The binder covers a patch of strands and loops on a DUF985 domain-containing protein from Actinomycetes, where aromatic side chains lie among charged ones. All structures and binding outcomes here are computed, and none has been tested by experiment.

Target: MDGRDLQSGEPVEDESTAARGGTAGSGGPPLRPELAERLGLEAHPEGGWFRRTWTTPVSVETANGPRATASAIQFLLAPGEDAAWHVVRSDELWLWHGPGTLHLQFGGSGAEPDDAGEVVTMDSSIPRVQLLIPAGVWQRALPVTDTVLATCVVSPEFSFDDWRLAEEV

Starting minibinder: GVLEQFLRIAGLTPRELRRFFSRRDLRRLERFLRSRGDERALAQLFAMARQYRRQGRSPEELAEAINDFVQRHVVHR

In silico complex, binder last:
Amino acid sequence: MDGRDLQSGEPVEDESTAARGGTAGSGGPPLRPELAERLGLEAHPEGGWFRRTWTTPVSVETANGPRATASAIQFLLAPGEDAAWHVVRSDELWLWHGPGTLHLQFGGSGAEPDDAGEVVTMDSSIPRVQLLIPAGVWQRALPVTDTVLATCVVSPEFSFDDWRLAEEV
Amino acid sequence: GVLEQFLRIAGLTPRELRRFFSRRDLRRLERFLRSRGDERALAQLFAMARQYRRQGRSPEELAEAINDFVQRHVVHR
């Protein structure tokens, strides 16, 4: 229990160090990583960087209107980035491409995410390269230490009408 | 709906909304948010609003940025 890292008595001047690293004090939106730029990715409201790469040509009716049967994005998290708690009315399949380890957390199906939920690790040592997040289940990505590339397939097609981002406190 | 969610992400209260958005600006914003043909622009607007909130920007600064963003998309169309 007396591990100094777990019980830092007081971060004297280092309180401002995190502000230098990319909080509200970074002077604007986060800079696009070079790899995101090469892949043509743009900022995602959840965090990270994305581009839609595929939308199926077949549609089905859903409670919120017509949707293609599936859509896919390329997704990237750079070191230090996370993806906020969000929920979608469609299934989402994560396809992990590495190289960094990805920790995805389930948050249950309630009105708000339950941050005590199961964390599932995707990396080459387990290995685990895909994970399904069922429709209506809250999900987030924990901050990554190395770049993570993924493809996220959503079926039926992703729409912001089917999506909710958790409130930030 | 989409407007309610956007305001939650942006961190704007109903009082701030009434204070910093004219009725005309609110109608433009709502129309833009309901547009189904421009998912990329919606993602950009949501991402900008979230980032401004994380930066601690004032509600007035955020409202100005939102209005400028929406106007740019309306003018180009």

Each variant carries substitutions in the binder and is compared with the parent sequence, the best design so far.

## E39G/R50S

Binder E39 pairs with target R52 and touches F160, while binder R50 hydrogen-bonds to the target's P45 backbone and pairs with E168. Is E39G/R50S predicted to bind more tightly than the parent sequence?

No, far less tightly. It finds no reliable placement, perhaps because both salt bridges are removed.

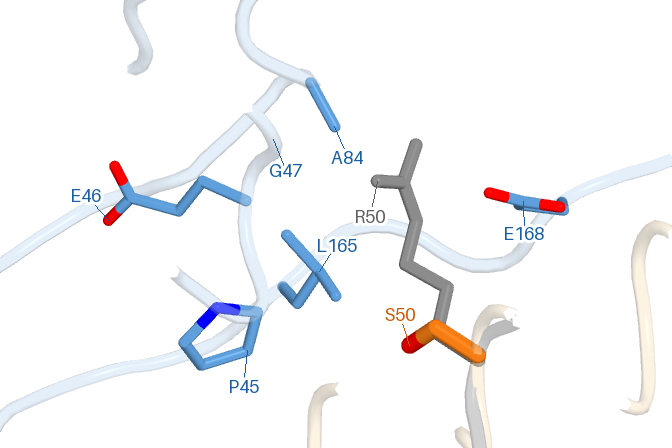
R50S, laid onto the parent's pose near target P45 and E168, with the old side chain gray, the new orange and target residues blue. In every panel, a dashed line is a polar contact in that particular model; the text goes by what most predictions agree on, which may be fewer bonds.

## L42T/R50H

Binder L42 rests against target F160, and binder R50 holds target P45 and E168. Is L42T/R50H a predicted improvement?

No, a large step backward, with no dependable pose. Threonine offers less nonpolar surface and histidine lacks arginine's reach; either could matter.

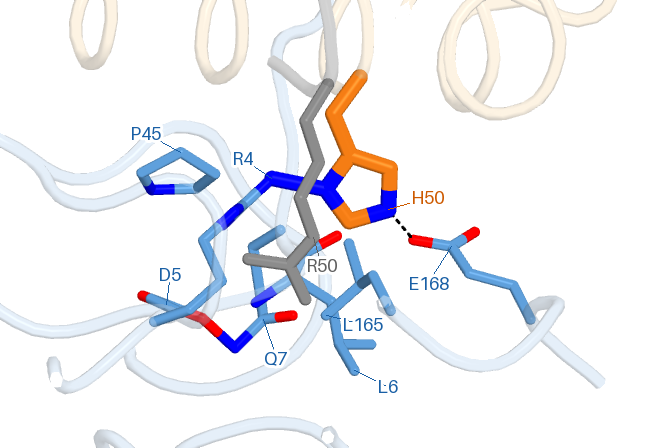
R50H near target P45, L165 and E168.

## Q5E/R50S

Binder Q5 lies against target W163 and R164 and hydrogen-bonds to the L165 backbone. With R50's contacts also at stake, should Q5E/R50S bind more tightly or more loosely?

Much more loosely, by prediction, and its placement is uncertain. Every failure so far replaces R50, making that a suspect, though never alone.

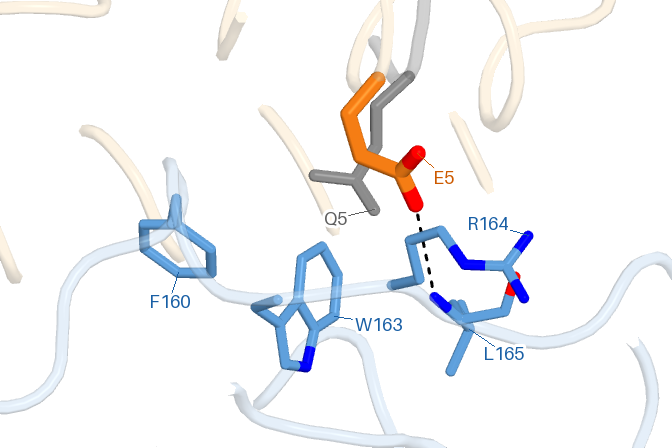
Q5E near target W163, R164 and L165.

## A47L/Q51S

Binder A47 only grazes target P45, as binder Q51 does target G28 and P30. Is A47L/Q51S good or bad for predicted binding?

Good, and it becomes the parent sequence. L47 nestles against target A43, H44 and P45, plausibly filling space alanine left empty, while S51 makes no lasting contact. The pose shifts too: binder R34 pairs with target D161, and binder R36 escapes the like charge of target R67, though binder Q44 loses a hydrogen bond.

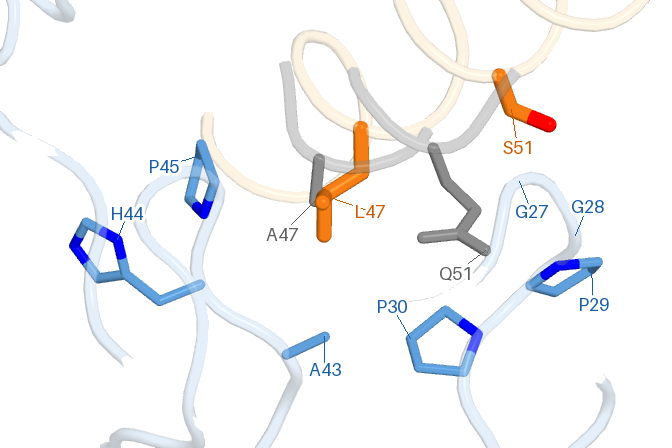
A47L/Q51S near target P30, A43, H44 and P45.

## V2K/R54Y

Binder V2 touches target D161, and binder R54 forms a salt bridge with target E168. What is the expected outcome of V2K/R54Y?

Binding is likely much impaired, and no convincing complex emerges. Tyrosine cannot keep the salt bridge, and lysine may fit valine's spot poorly despite the nearby acid.

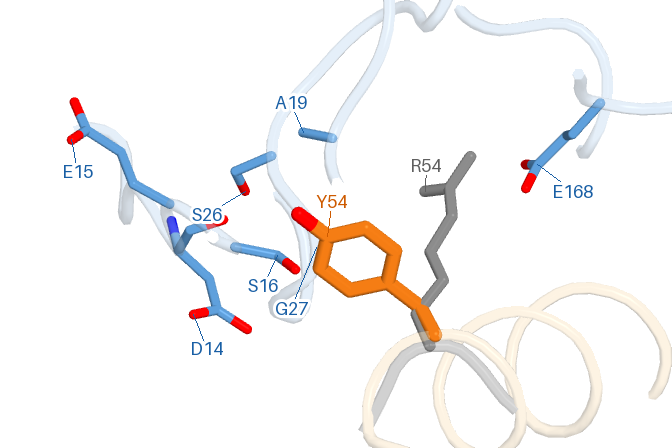
R54Y, laid onto the parent's pose near target E15 and E168.

## E39D/Q44R

Binder E39 now touches target F50 and F158 and pairs with R52; binder Q44 has no stable partner. Does E39D/Q44R help or harm predicted binding?

It helps, and both substitutions join the parent sequence. In a shifted pose, D39 keeps target F50 and R52, while R44 gains a salt bridge with target E42. The added charge pair is a plausible reason, though the shorter acid may contribute.

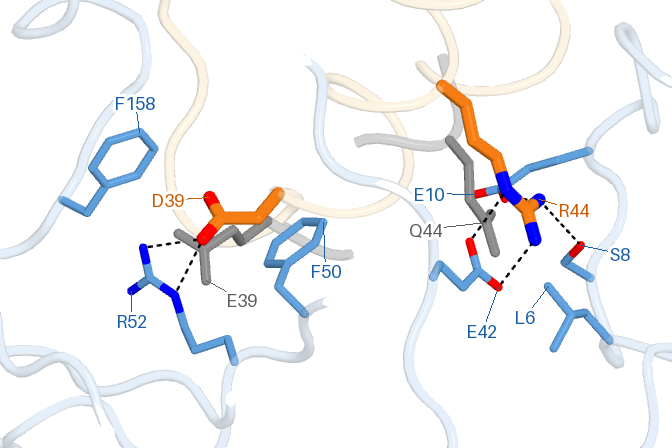
E39D/Q44R near target E42, F50 and R52.

## L47I/R57Y

Binder L47 sits against target A43, H44 and P45, while binder R57 has no regular contact. Is L47I/R57Y predicted to bind more tightly?

No, about as tightly, so the parent sequence stays. I47 touches the same residues and Y57 remains free, suggesting that either aliphatic shape fits position 47.

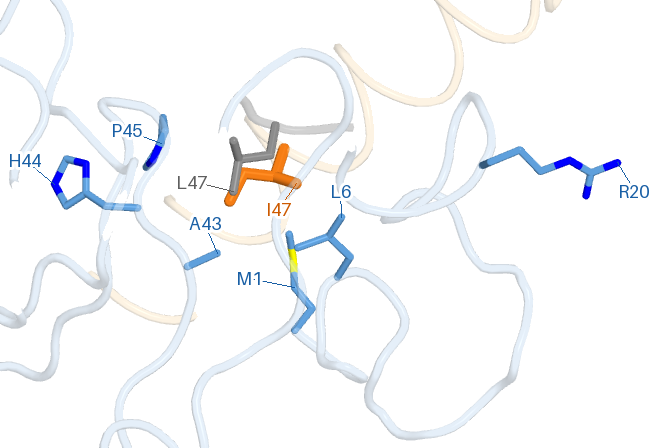
L47I near target A43, H44 and P45.

## L33Y/D39E

Binder L33 brushes target F160 and D161; binder D39 meets target F50 and R52. Is L33Y/D39E a predicted improvement?

No, a large step backward. Y33 makes no stable contact, and E39 keeps target R52 but trades F50 for F160. The binder moves, losing its R34 bridge to target D161 while its R50 regains target E168. Either larger side chain might cause the displacement.

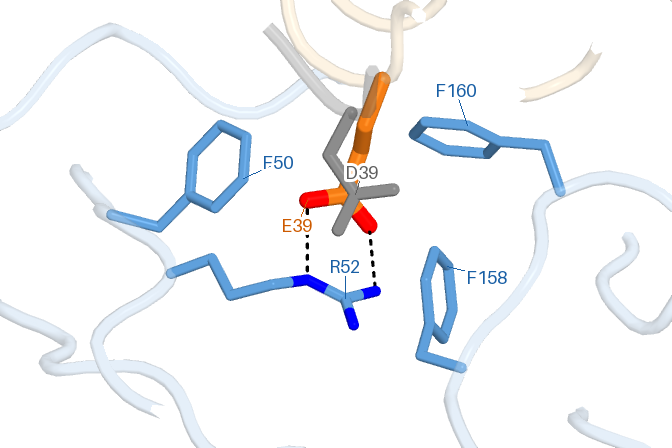
D39E near target F50, R52 and F160.

## R57K/R72Q

Neither binder R57 nor R72 steadily touches the target. Should R57K/R72Q bind more tightly or more loosely?

Neither; it is predicted to bind about as well and is not kept. Both new residues stay clear of the target, and losing binder R8's bridge to target E167 apparently costs little.

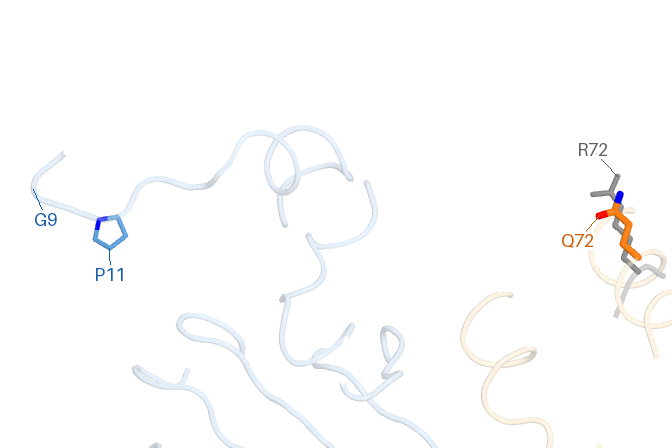
R72Q near target G9 and P11.

## Q5K/H73N

Binder Q5 hydrogen-bonds to the backbone of target W163 and L165, whereas binder H73 has no partner. Is Q5K/H73N good or bad for predicted binding?

Very bad. K5 bonds to the target's D161 backbone instead, the pose shifts, and N73 stays unengaged. Glutamine's amide both donates and accepts hydrogen bonds, which probably suits this backbone better than lysine or glutamate does.

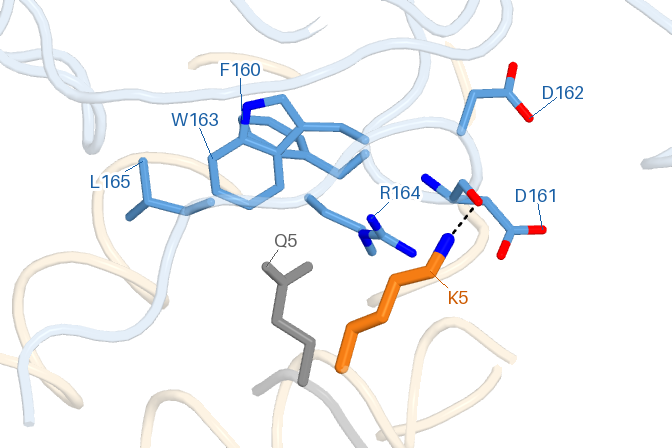
Q5K near target D161, W163 and L165.

## R34A/D39E

Binder R34 pairs with target D161, and binder D39 with target R52 beside F50. What is the expected outcome of R34A/D39E?

Binding is likely impaired. A34 loses its partner, E39 again swaps target F50 for F160, and binder R36 loses its bridge to target E157. The lost charge pairs may explain the decline.

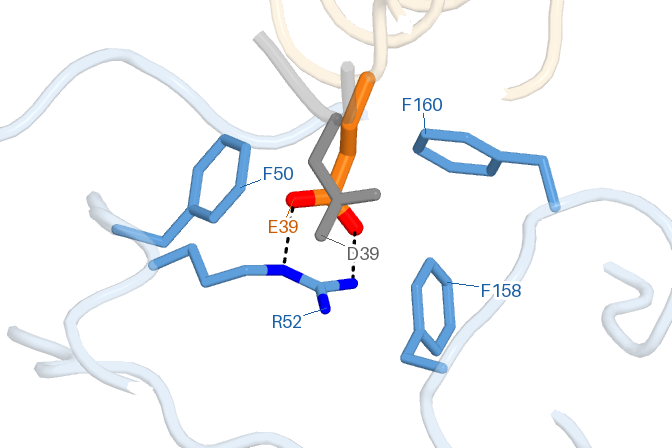
D39E near target F50, R52 and F158.

## R40M/R50Y

Binder R40 pairs with target E42, and binder R50 bonds to the target's P45 backbone. Does R40M/R50Y help or harm predicted binding?

It harms. M40 touches target E42, F50 and R51, Y50 only skims target R20 and E168, and binder R54 loses its bridge to E168. Extra packing apparently cannot replace the polar links.

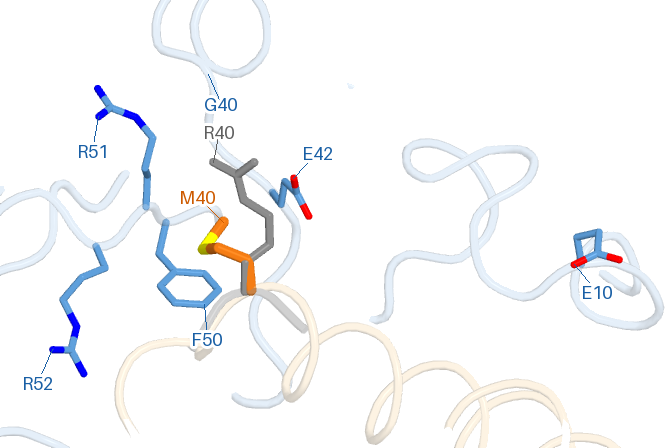
R40M near target E42, F50 and R51.

## R36Q/F69N

Binder R36 leans on target R67 and pairs with E157; binder F69 makes no lasting contact. Is R36Q/F69N predicted to bind more tightly?

No, about as tightly, and it is not adopted. Q36 hydrogen-bonds to target R67, E157 and S159, seemingly offsetting the lost salt bridge, while N69 stays free.

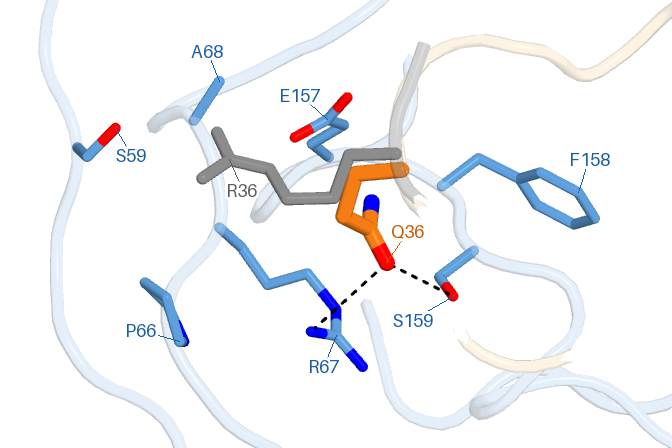
R36Q near target R67, E157 and S159.

## L47F/R57K

Binder L47 lies against target A43, H44 and P45, and binder R57 has no partner. Is L47F/R57K a predicted improvement?

No, a large step backward. F47 loses target H44 and reaches P30, and the shifted pose puts binder R40 near the like charge of target R51. Because R57K was tolerated earlier, the bulky ring is the likelier cause.

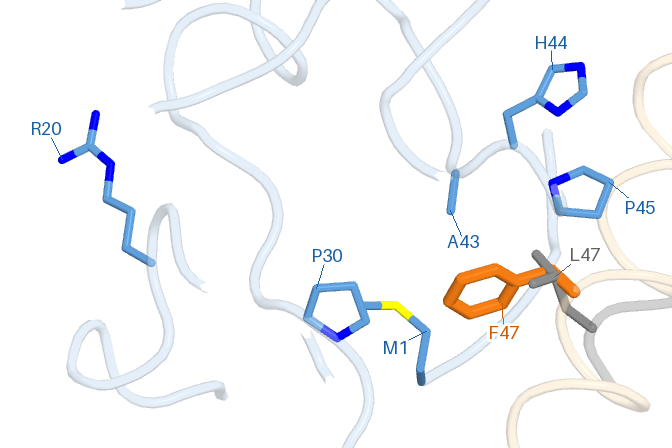
L47F near target P30, A43, H44 and P45.

## R36L/R50V

Binder R36 engages target R67 and E157, and binder R50 the target's P45 backbone. Should R36L/R50V bind more tightly or more loosely?

More loosely, by prediction. L36 loses contact and V50 merely grazes target P45 and L165, probably because neither side chain can hydrogen-bond.

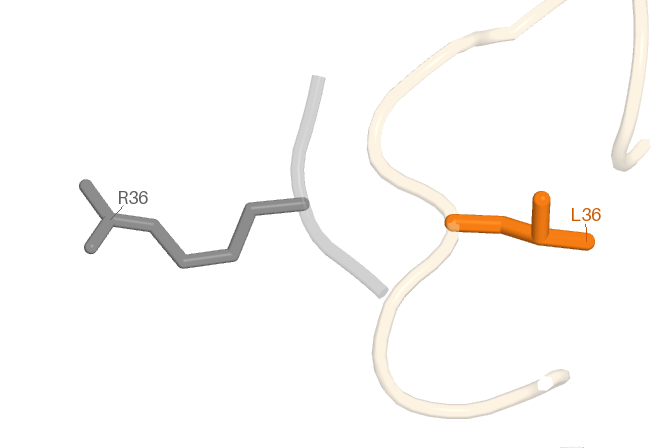
R36L, with the old binder laid onto the new pose and no target residue close enough to draw.

## R34N/R44Y

Binder R34 and R44 form salt bridges with target D161 and E42, respectively. Is R34N/R44Y good or bad for predicted binding?

Very bad, with no trustworthy placement. Removing positive charges that face target acids is the likely reason.

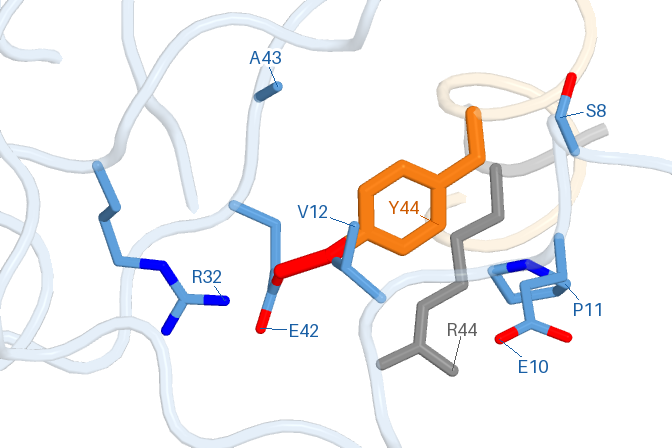
R44Y near target E10, R32 and E42.

## R8F/L42S

Binder R8 pairs with target E167 near the like-charged R164, and binder L42 rests against target F160. What is the expected outcome of R8F/L42S?

Binding is likely much impaired, with no settled pose. R8's bridge seemed dispensable earlier, so suspicion falls on L42S, although the new ring may also interfere.

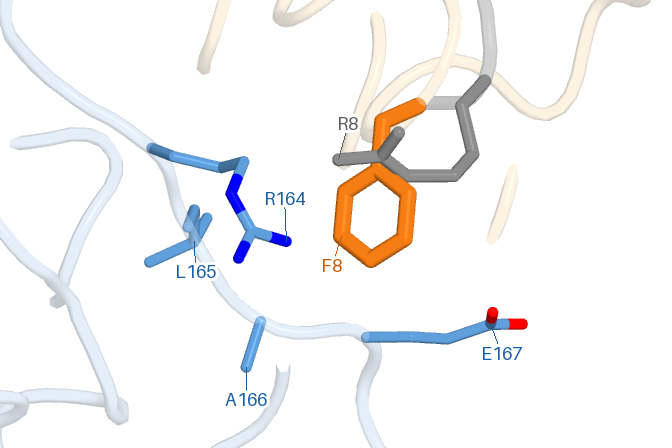
R8F near target R164 and E167.

## What the target wants

The best design carries E39D/Q44R/A47L/Q51S. It has a confidently modelled interface and is predicted to bind far better than the start.

Final sequence: GVLEQFLRIAGLTPRELRRFFSRRDLRRLERFLRSRGDDRALARLFLMARSYRRQGRSPEELAEAINDFVQRHVVHR

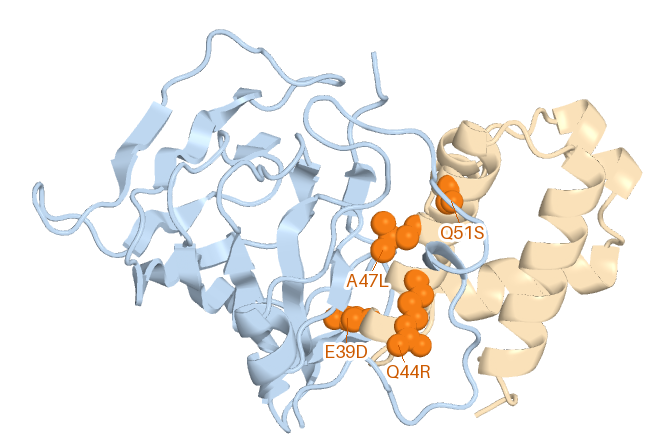
The final complex, with the target pale blue, the binder pale orange and substituted side chains as orange spheres.

The predictions favor a nonpolar center on the binder's fourth helix: L42, A43 and F46 covering target P45, F50, F160 and W163, with leucine or isoleucine at 47 beside target H44. Around it they favor binder arginines at 34, 40, 44 and 54, facing target D161, E42 and E168, and a short acid at 39 for target R52. Binder Q5 and R50 supply hydrogen bonds to the target backbone, and position 36 accepts arginine or glutamine. Binder positions 57, 69 and 72 appear tolerant.

Substitutions always came in pairs, so individual effects remain inferences. Still, the predictions argue against an aromatic ring at binder position 47, a small polar residue at 42, a charge at 5, replacing R50, or stripping the arginines that face the target's acids.